The target is a HIT domain-containing protein from Betaproteobacteria.

Target sequence: MLDRRITVPQGYAERGCVLVSYRLPLLKHCFVLCSDAEGLDAAGQIELMSFFLLEAQRLALASVGDPQAFMLIHSGESVRKRASWHLHVFVVQRRWQKAWVYSVLGIKNLVLAGYTAVRGRTRKPAVDSPSTSTG

Starting minibinder sequence: DQARLRRLARRIAALYFDFAERYGGEMAHSPLFLEIRGDTIPVRFIVDSPAVKARFDRRLRRIQAQ

The predicted pose of the binder on its target:
Amino acid sequence: MLDRRITVPQGYAERGCVLVSYRLPLLKHCFVLCSDAEGLDAAGQIELMSFFLLEAQRLALASVGDPQAFMLIHSGESVRKRASWHLHVFVVQRRWQKAWVYSVLGIKNLVLAGYTAVRGRTRKPAVDSPSTSTG
Amino acid sequence: DQARLRRLARRIAALYFDFAERYGGEMAHSPLFLEIRGDTIPVRFIVDSPAVKARFDRRLRRIQAQ
């Protein structure tokens, strides 16, 4: 069961955004900046991302009193598709916390890659070659 | 200086989307890693390609120097 809270801070509603707050083991202040906006053009995506960049600073300030104590994670694939607007914000004060975030993300990415590969390979278009490494 | 930070944030966002569009396949498994400092927005771009990372870092330094 996830211990998470959803709020709509000032300025979020007019952008169709919500703030998800949660905790990880060993990391108290974790957030997801979410938008329900769809079909944004390039200018709209830039404005939304720029808002999120500034919000990360404010969240770090509010959480630990240091506006520089954060890291943002966003999927490059989601950006390319102009779809997913889930920006992860981790408030990190120590270098080991940053390493922990990378470890968590590395495990998650490995699981997702394995899941995708299994799903993708079960839809074989042709089996004329003995090689299975190319899918 | 919020106006300056807003302008910087927009330029960094524009750079990020430019690279995502041009190198998206190489970026599919690489998160954008960002750190913000006082009157600048330091950004670390994580990709599997060292050449793409180097290009991003050069462009980012240029933006932040202005």

All structures and binding outcomes described here are computed, not measured.

The first mutant changes binder phenylalanine 17 to glutamine and glycine 24 to isoleucine. Phe17, on the first helix, rests against target Gln45, Ile46, Met49, Val79 and Trp85, while loop residue Gly24 grazes target Arg80. The mutant ranks worse than the starting design, which remains the reference until a mutant outranks it. No reliable binding arrangement emerges. Losing an aromatic ring from a largely hydrophobic pocket is a plausible cause, though either edit could contribute.

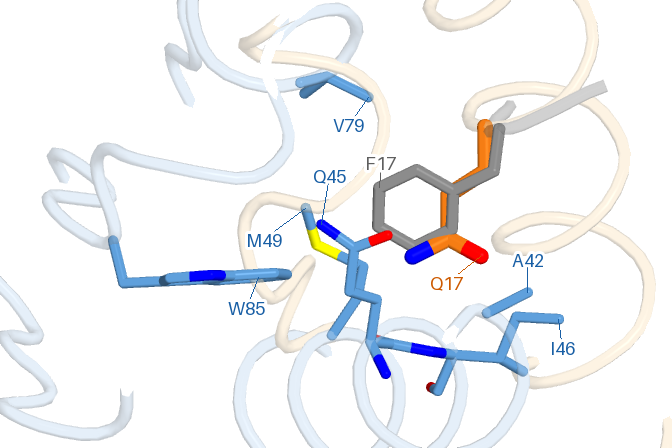
Phenylalanine 17 to glutamine, with the old side chain gray, the new one orange, and target residues including Ile46, Met49 and Trp85 blue. Here and below, any dashes link polar atoms that lie close in one sampled model; the text goes by what most predictions agree on, which may be fewer bonds.

Next, binder tyrosine 16 changes to aspartate. This helix residue touches target Met49 and Val79 and lies against His74, to which it hydrogen-bonds. The calculation disfavors the edit and cannot place the binder confidently. A short, charged side chain probably cannot cover the surface that the ring covers.

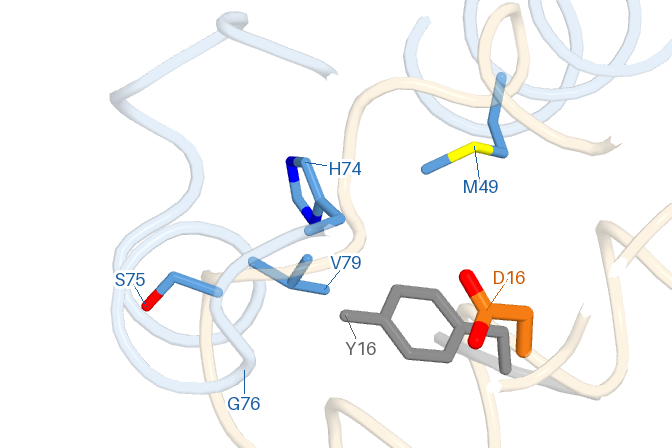
Tyrosine 16 to aspartate, beside target Met49, His74 and Val79.

Another mutant combines leucine 5 to glutamate with isoleucine 36 to tyrosine. On the binder's helix, Leu5 brushes target Leu54 and Gln57; in a loop, Ile36 contacts target Leu53, Gln57 and Phe70. The ranking is about the same, so neither edit is kept. The binder shifts, leaving Glu5 just reaching target Leu54 and Tyr36 just reaching target Gln68. New contacts, including binder Ile12 and Ile41 against target Leu53, may offset the losses.

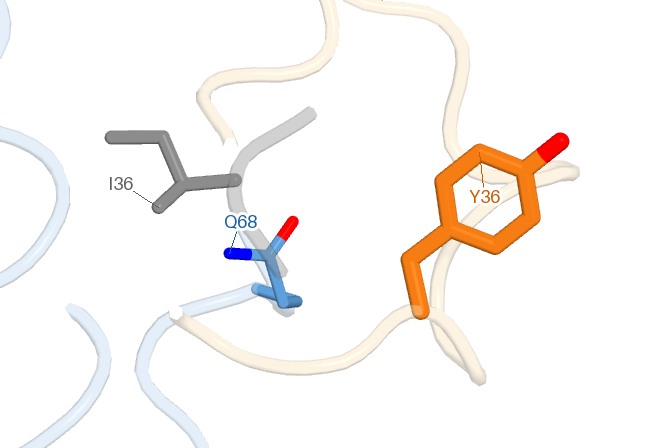
Isoleucine 36 to tyrosine, near target Gln68.

On the binder's second strand, isoleucine 46 to glutamate replaces a side chain that leans on target Tyr102. Predicted binding hardly changes, and the reference stays. Glu46 makes no lasting target contact, suggesting that the original contact contributes little.

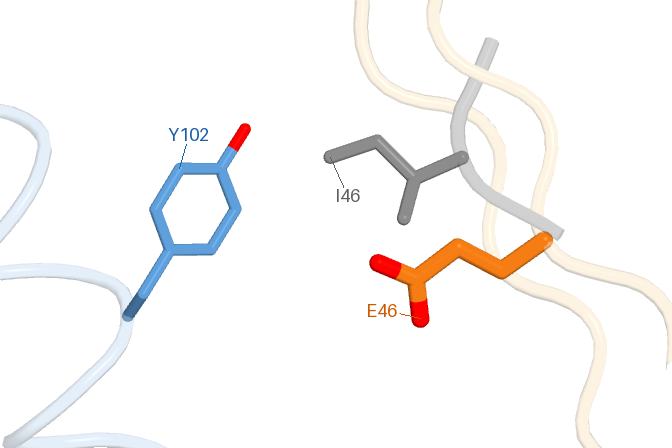
Binder isoleucine 46 to glutamate, near target Tyr102.

Alanine 13 to aspartate comes paired with serine 30 to asparagine. The binder's helical Ala13 sits against target Ile46 and Met49, while loop residue Ser30 skims target His74 and Gly76. This mutant ranks worse. Its placement is uncertain, but burying a charge against hydrophobic residues is a likely cost, with the loop edit's share unknown.

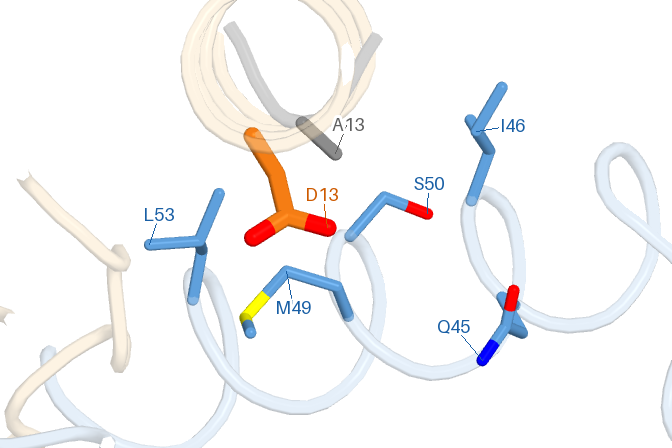
Alanine 13 to aspartate, facing target Ile46, Met49 and Leu53.

Arginine 10 to aspartate reverses a charge on the binder's helix, where Arg10 touches target Ser50 and forms a salt bridge with target Glu47. The calculation shows no real preference, so arginine stays. Asp10 hydrogen-bonds to Ser50, which may compensate; salt bridges exposed to water also often add little.

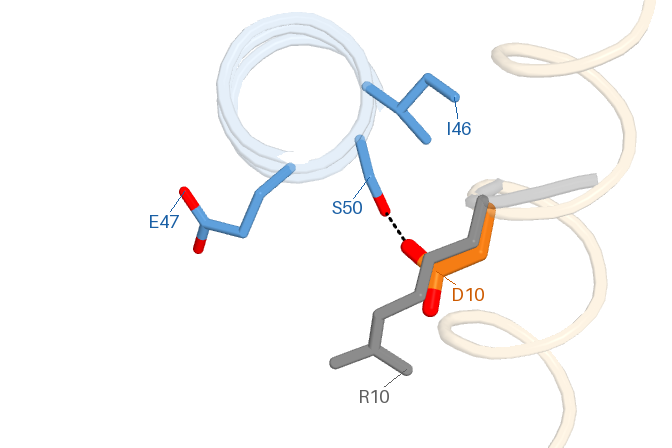
Arginine 10 to aspartate, beside target Glu47 and Ser50.

Further along the helix, alanine 20 to tyrosine enlarges a binder residue touching target Val79. The mutant ranks about level with the reference and is set aside. Tyr20 contacts target Gly76 and Val79 and hydrogen-bonds to Arg80 and the Gly76 backbone. However, binder Pro31 and Ile36 lose contact with target Ile73 and Gln57, respectively, perhaps cancelling the gain.

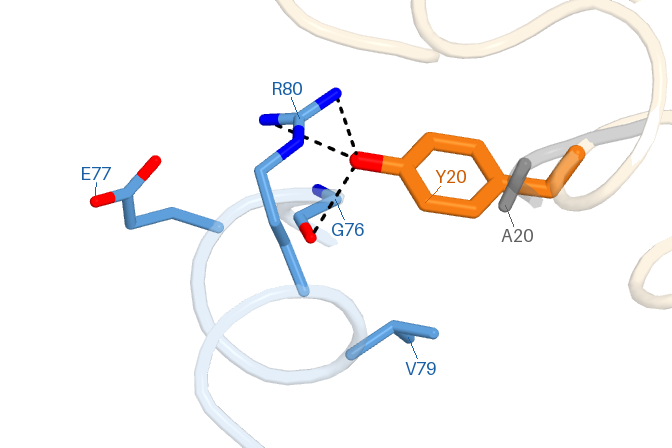
Alanine 20 to tyrosine, with target Gly76, Val79 and Arg80.

Isoleucine 36 to arginine revisits the binder loop residue that contacts target Leu53, Gln57 and Phe70. This mutant is predicted to bind far more tightly and becomes the reference. Arg36 hydrogen-bonds to target Gln57 and lies along Gln68 and Phe70, while the binder shifts and its Ala9 loses its packing. Arginine seems to suit this mixed surface by offering a flexible hydrocarbon stem and a polar tip, where the stiffer tyrosine makes only glancing contact.

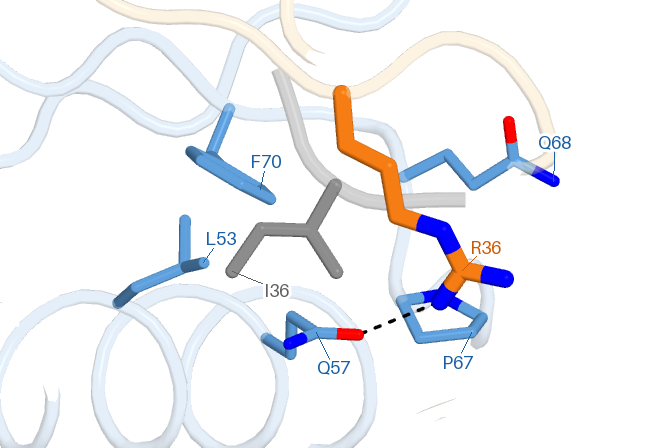
Isoleucine 36 to arginine, among target Gln57, Gln68 and Phe70.

The next mutant changes binder alanine 9 to leucine and arginine 44 to methionine. Helical Ala9 now only grazes target Leu53, and Arg44, on the second strand, rests on target Tyr102. The pair is disfavored. Leu9 finds no stable partner and Met44 scarcely reaches Tyr102, so the added hydrophobicity apparently buys no packing, and new contacts elsewhere do not rescue the ranking.

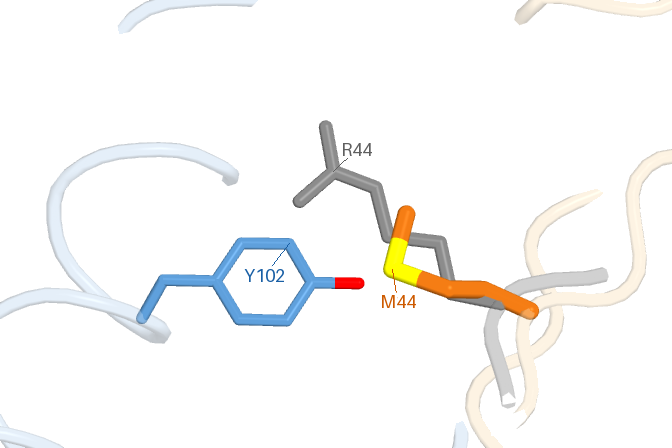
Arginine 44 to methionine, beside target Tyr102.

Tyrosine 16 to phenylalanine removes the hydroxyl from a binder residue that touches target Met49 and His74 and hydrogen-bonds to the latter. Predicted binding is far weaker. In a shifted arrangement, Phe16 contacts target His74 and Val79 without the hydrogen bond. Together with the aspartate result, this suggests that the position needs both ring and hydroxyl.

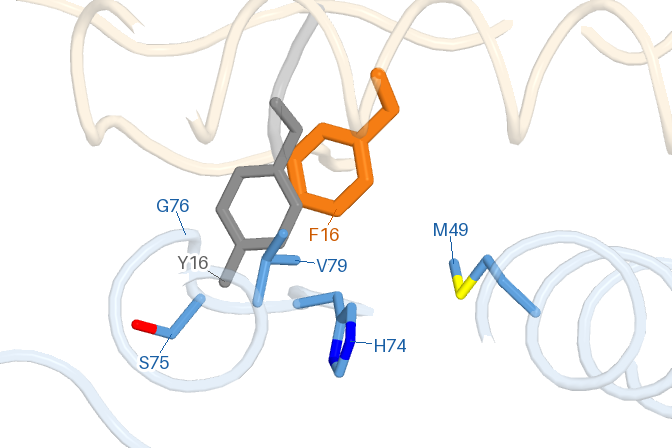
Tyrosine 16 to phenylalanine, with target Met49, His74 and Val79.

Binder alanine 14 changes to threonine alongside methionine 27 to aspartate. Helical Ala14 touches target Ile46, and loop residue Met27 makes a backbone hydrogen bond to target Arg80. The mutant ranks far worse. Thr14 still touches Ile46, but Asp27 disengages, the binder moves, and its Phe17 leaves target Trp85. Either crowding by the branched threonine or loss of the loop's anchor could be responsible.

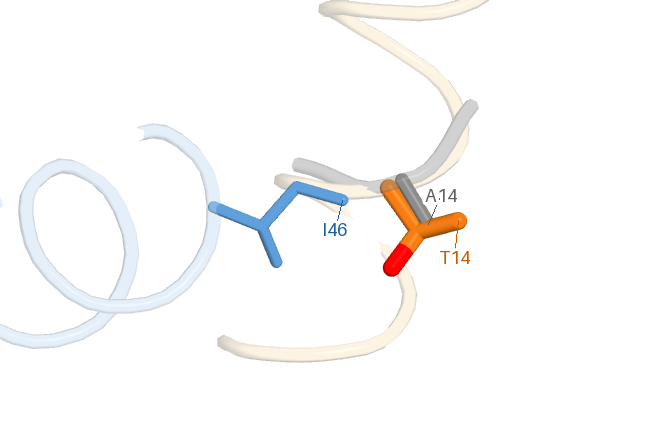
Alanine 14 to threonine, against target Ile46.

Alanine 9 to glutamine and methionine 27 to tyrosine alter the binder residues that brush target Leu53 and bond to target Arg80, respectively. The calculation strongly disfavors this mutant. Without a dependable model of the complex, contacts cannot explain why.

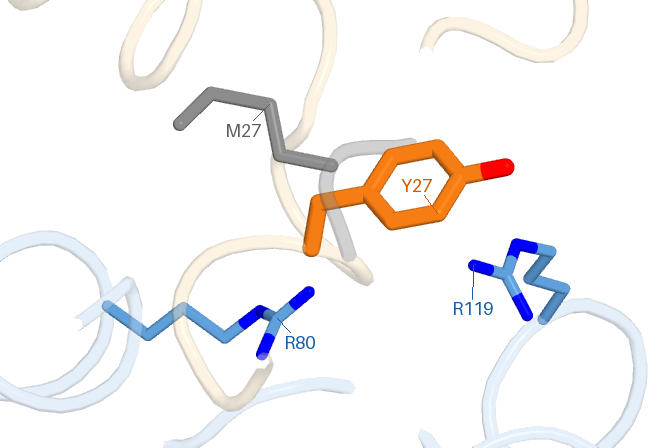
Methionine 27 to tyrosine, near target Arg80 and Arg119.

In the binder's loops, glycine 25 to glutamate accompanies arginine 36 to isoleucine. Gly25 has no persistent target contact, whereas Arg36 engages target Gln57, Gln68 and Phe70. The mutant is predicted to bind far more weakly. Glu25 stays free, and in the shifted complex Ile36 touches target Phe70 and Leu72 with no bond to Gln57. Losing arginine is the likely cause, given its large effect when introduced alone.

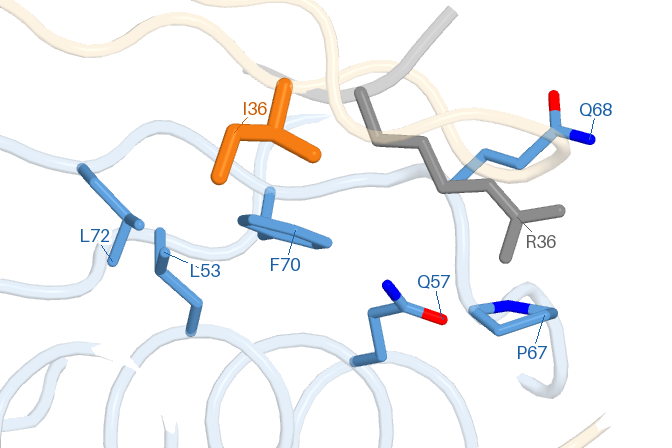
Arginine 36 to isoleucine, among target Gln57, Phe70 and Leu72.

On the binder's first strand, proline 31 changes to tyrosine and leucine 32 to valine. Pro31 touches target Ser75 and Gly76, while Leu32 lies against target His74 and pairs with its backbone. The mutant ranks better, and both edits enter the reference. Tyr31 contacts target Ser75, Leu105 and Asn109, hydrogen-bonding to Asn109, while Val32 preserves leucine's contacts. The binder also shifts, bringing its Arg6 to target Glu47 and Phe51, though near the like-charged Arg15. Tyrosine's reach and valine's preference for strands may both help.

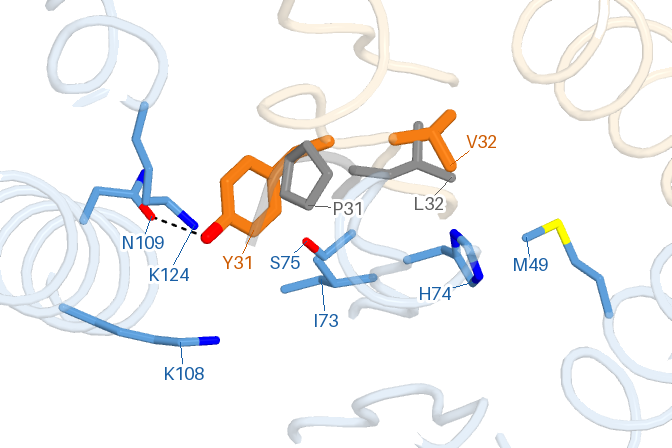
Proline 31 to tyrosine and leucine 32 to valine, with target His74, Ser75 and Asn109.

Tyrosine 16 to arginine and phenylalanine 17 to histidine replace neighboring rings on the binder's helix. Together these cover target Gln45, Ile46, Met49, His74 and Val79, with Tyr16 hydrogen-bonding to target His74 and Gly76. The result ranks worse. Arg16 bonds to the target's His74 backbone and touches Val79, while His17 meets target Ala42 and Gln45. Neither covers Ile46 or Met49, so lost hydrophobic packing probably contributes.

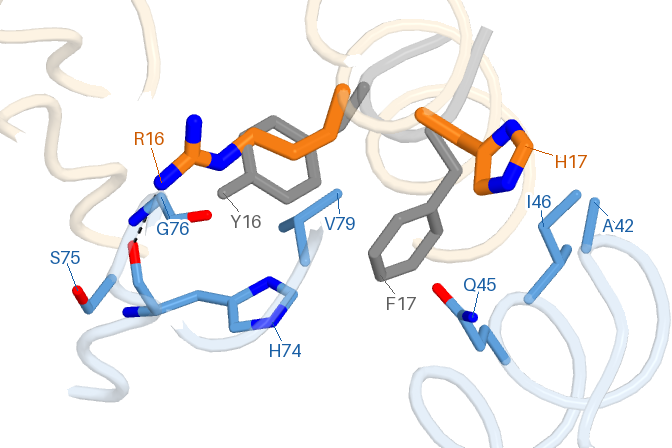
Tyrosine 16 to arginine and phenylalanine 17 to histidine, near target Ala42, Gln45, His74 and Val79.

Another mutant joins glycine 25 to glutamate with serine 30 to alanine. In this binder loop, Gly25 has no regular partner and Ser30 pairs backbone to backbone with target Gly76. The calculation favors the mutant, making it the reference. Glu25 remains unengaged, Ala30 keeps the backbone bond, and binder Leu34 gains contact with target Leu53. The local contacts do not explain the gain, which might reflect the loop's preferred shape.

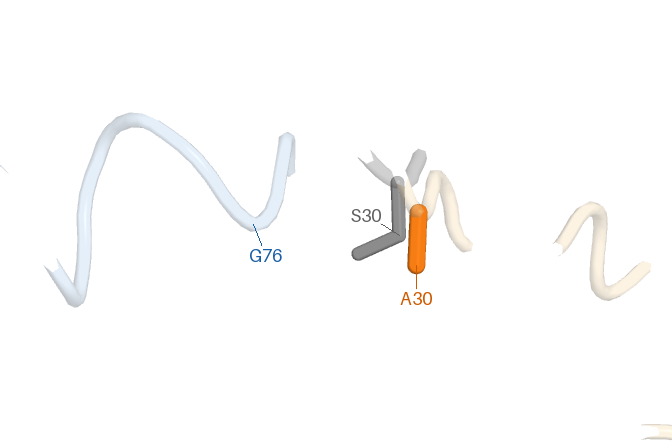
Serine 30 to alanine, beside target Gly76.

The best design overall carries glycine 25 to glutamate, serine 30 to alanine, proline 31 to tyrosine, leucine 32 to valine and isoleucine 36 to arginine. It ranks far better than the start, and its interface is predicted with confidence.

Final sequence: DQARLRRLARRIAALYFDFAERYGEEMAHAYVFLERRGDTIPVRFIVDSPAVKARFDRRLRRIQAQ

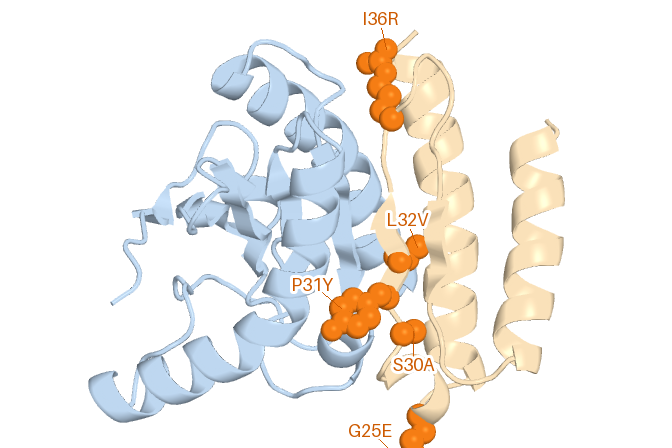
The final complex, with the target pale blue, the binder pale orange and the changed side chains as orange spheres.

Against this target, the predictions favor a binder helix that covers target Ile46, Met49 and Val79, using small residues at 13 and 14 and a hydrophobic ring at 17. Position 16 does best as tyrosine, hydrogen-bonded to target His74. Alongside, binder residues 30, 32 and 34 pair with the backbone of target Gly76, His74 and Leu72, and the combination of Tyr31 and Val32 is favored, with the ring reaching target Leu105. The clearest single gain is arginine at 36, spanning target Gln57, Gln68 and Phe70.

The predictions argue against removing the ring or hydroxyl at binder position 16. Less certainly, because those edits come in pairs, they disfavor polar or charged replacements at 13 and 17, larger residues at 9 and 14, and replacing Met27. Binder positions 10, 20 and 46 tolerate the edits tried without improving, so an added contact is best judged by what happens to the whole interface.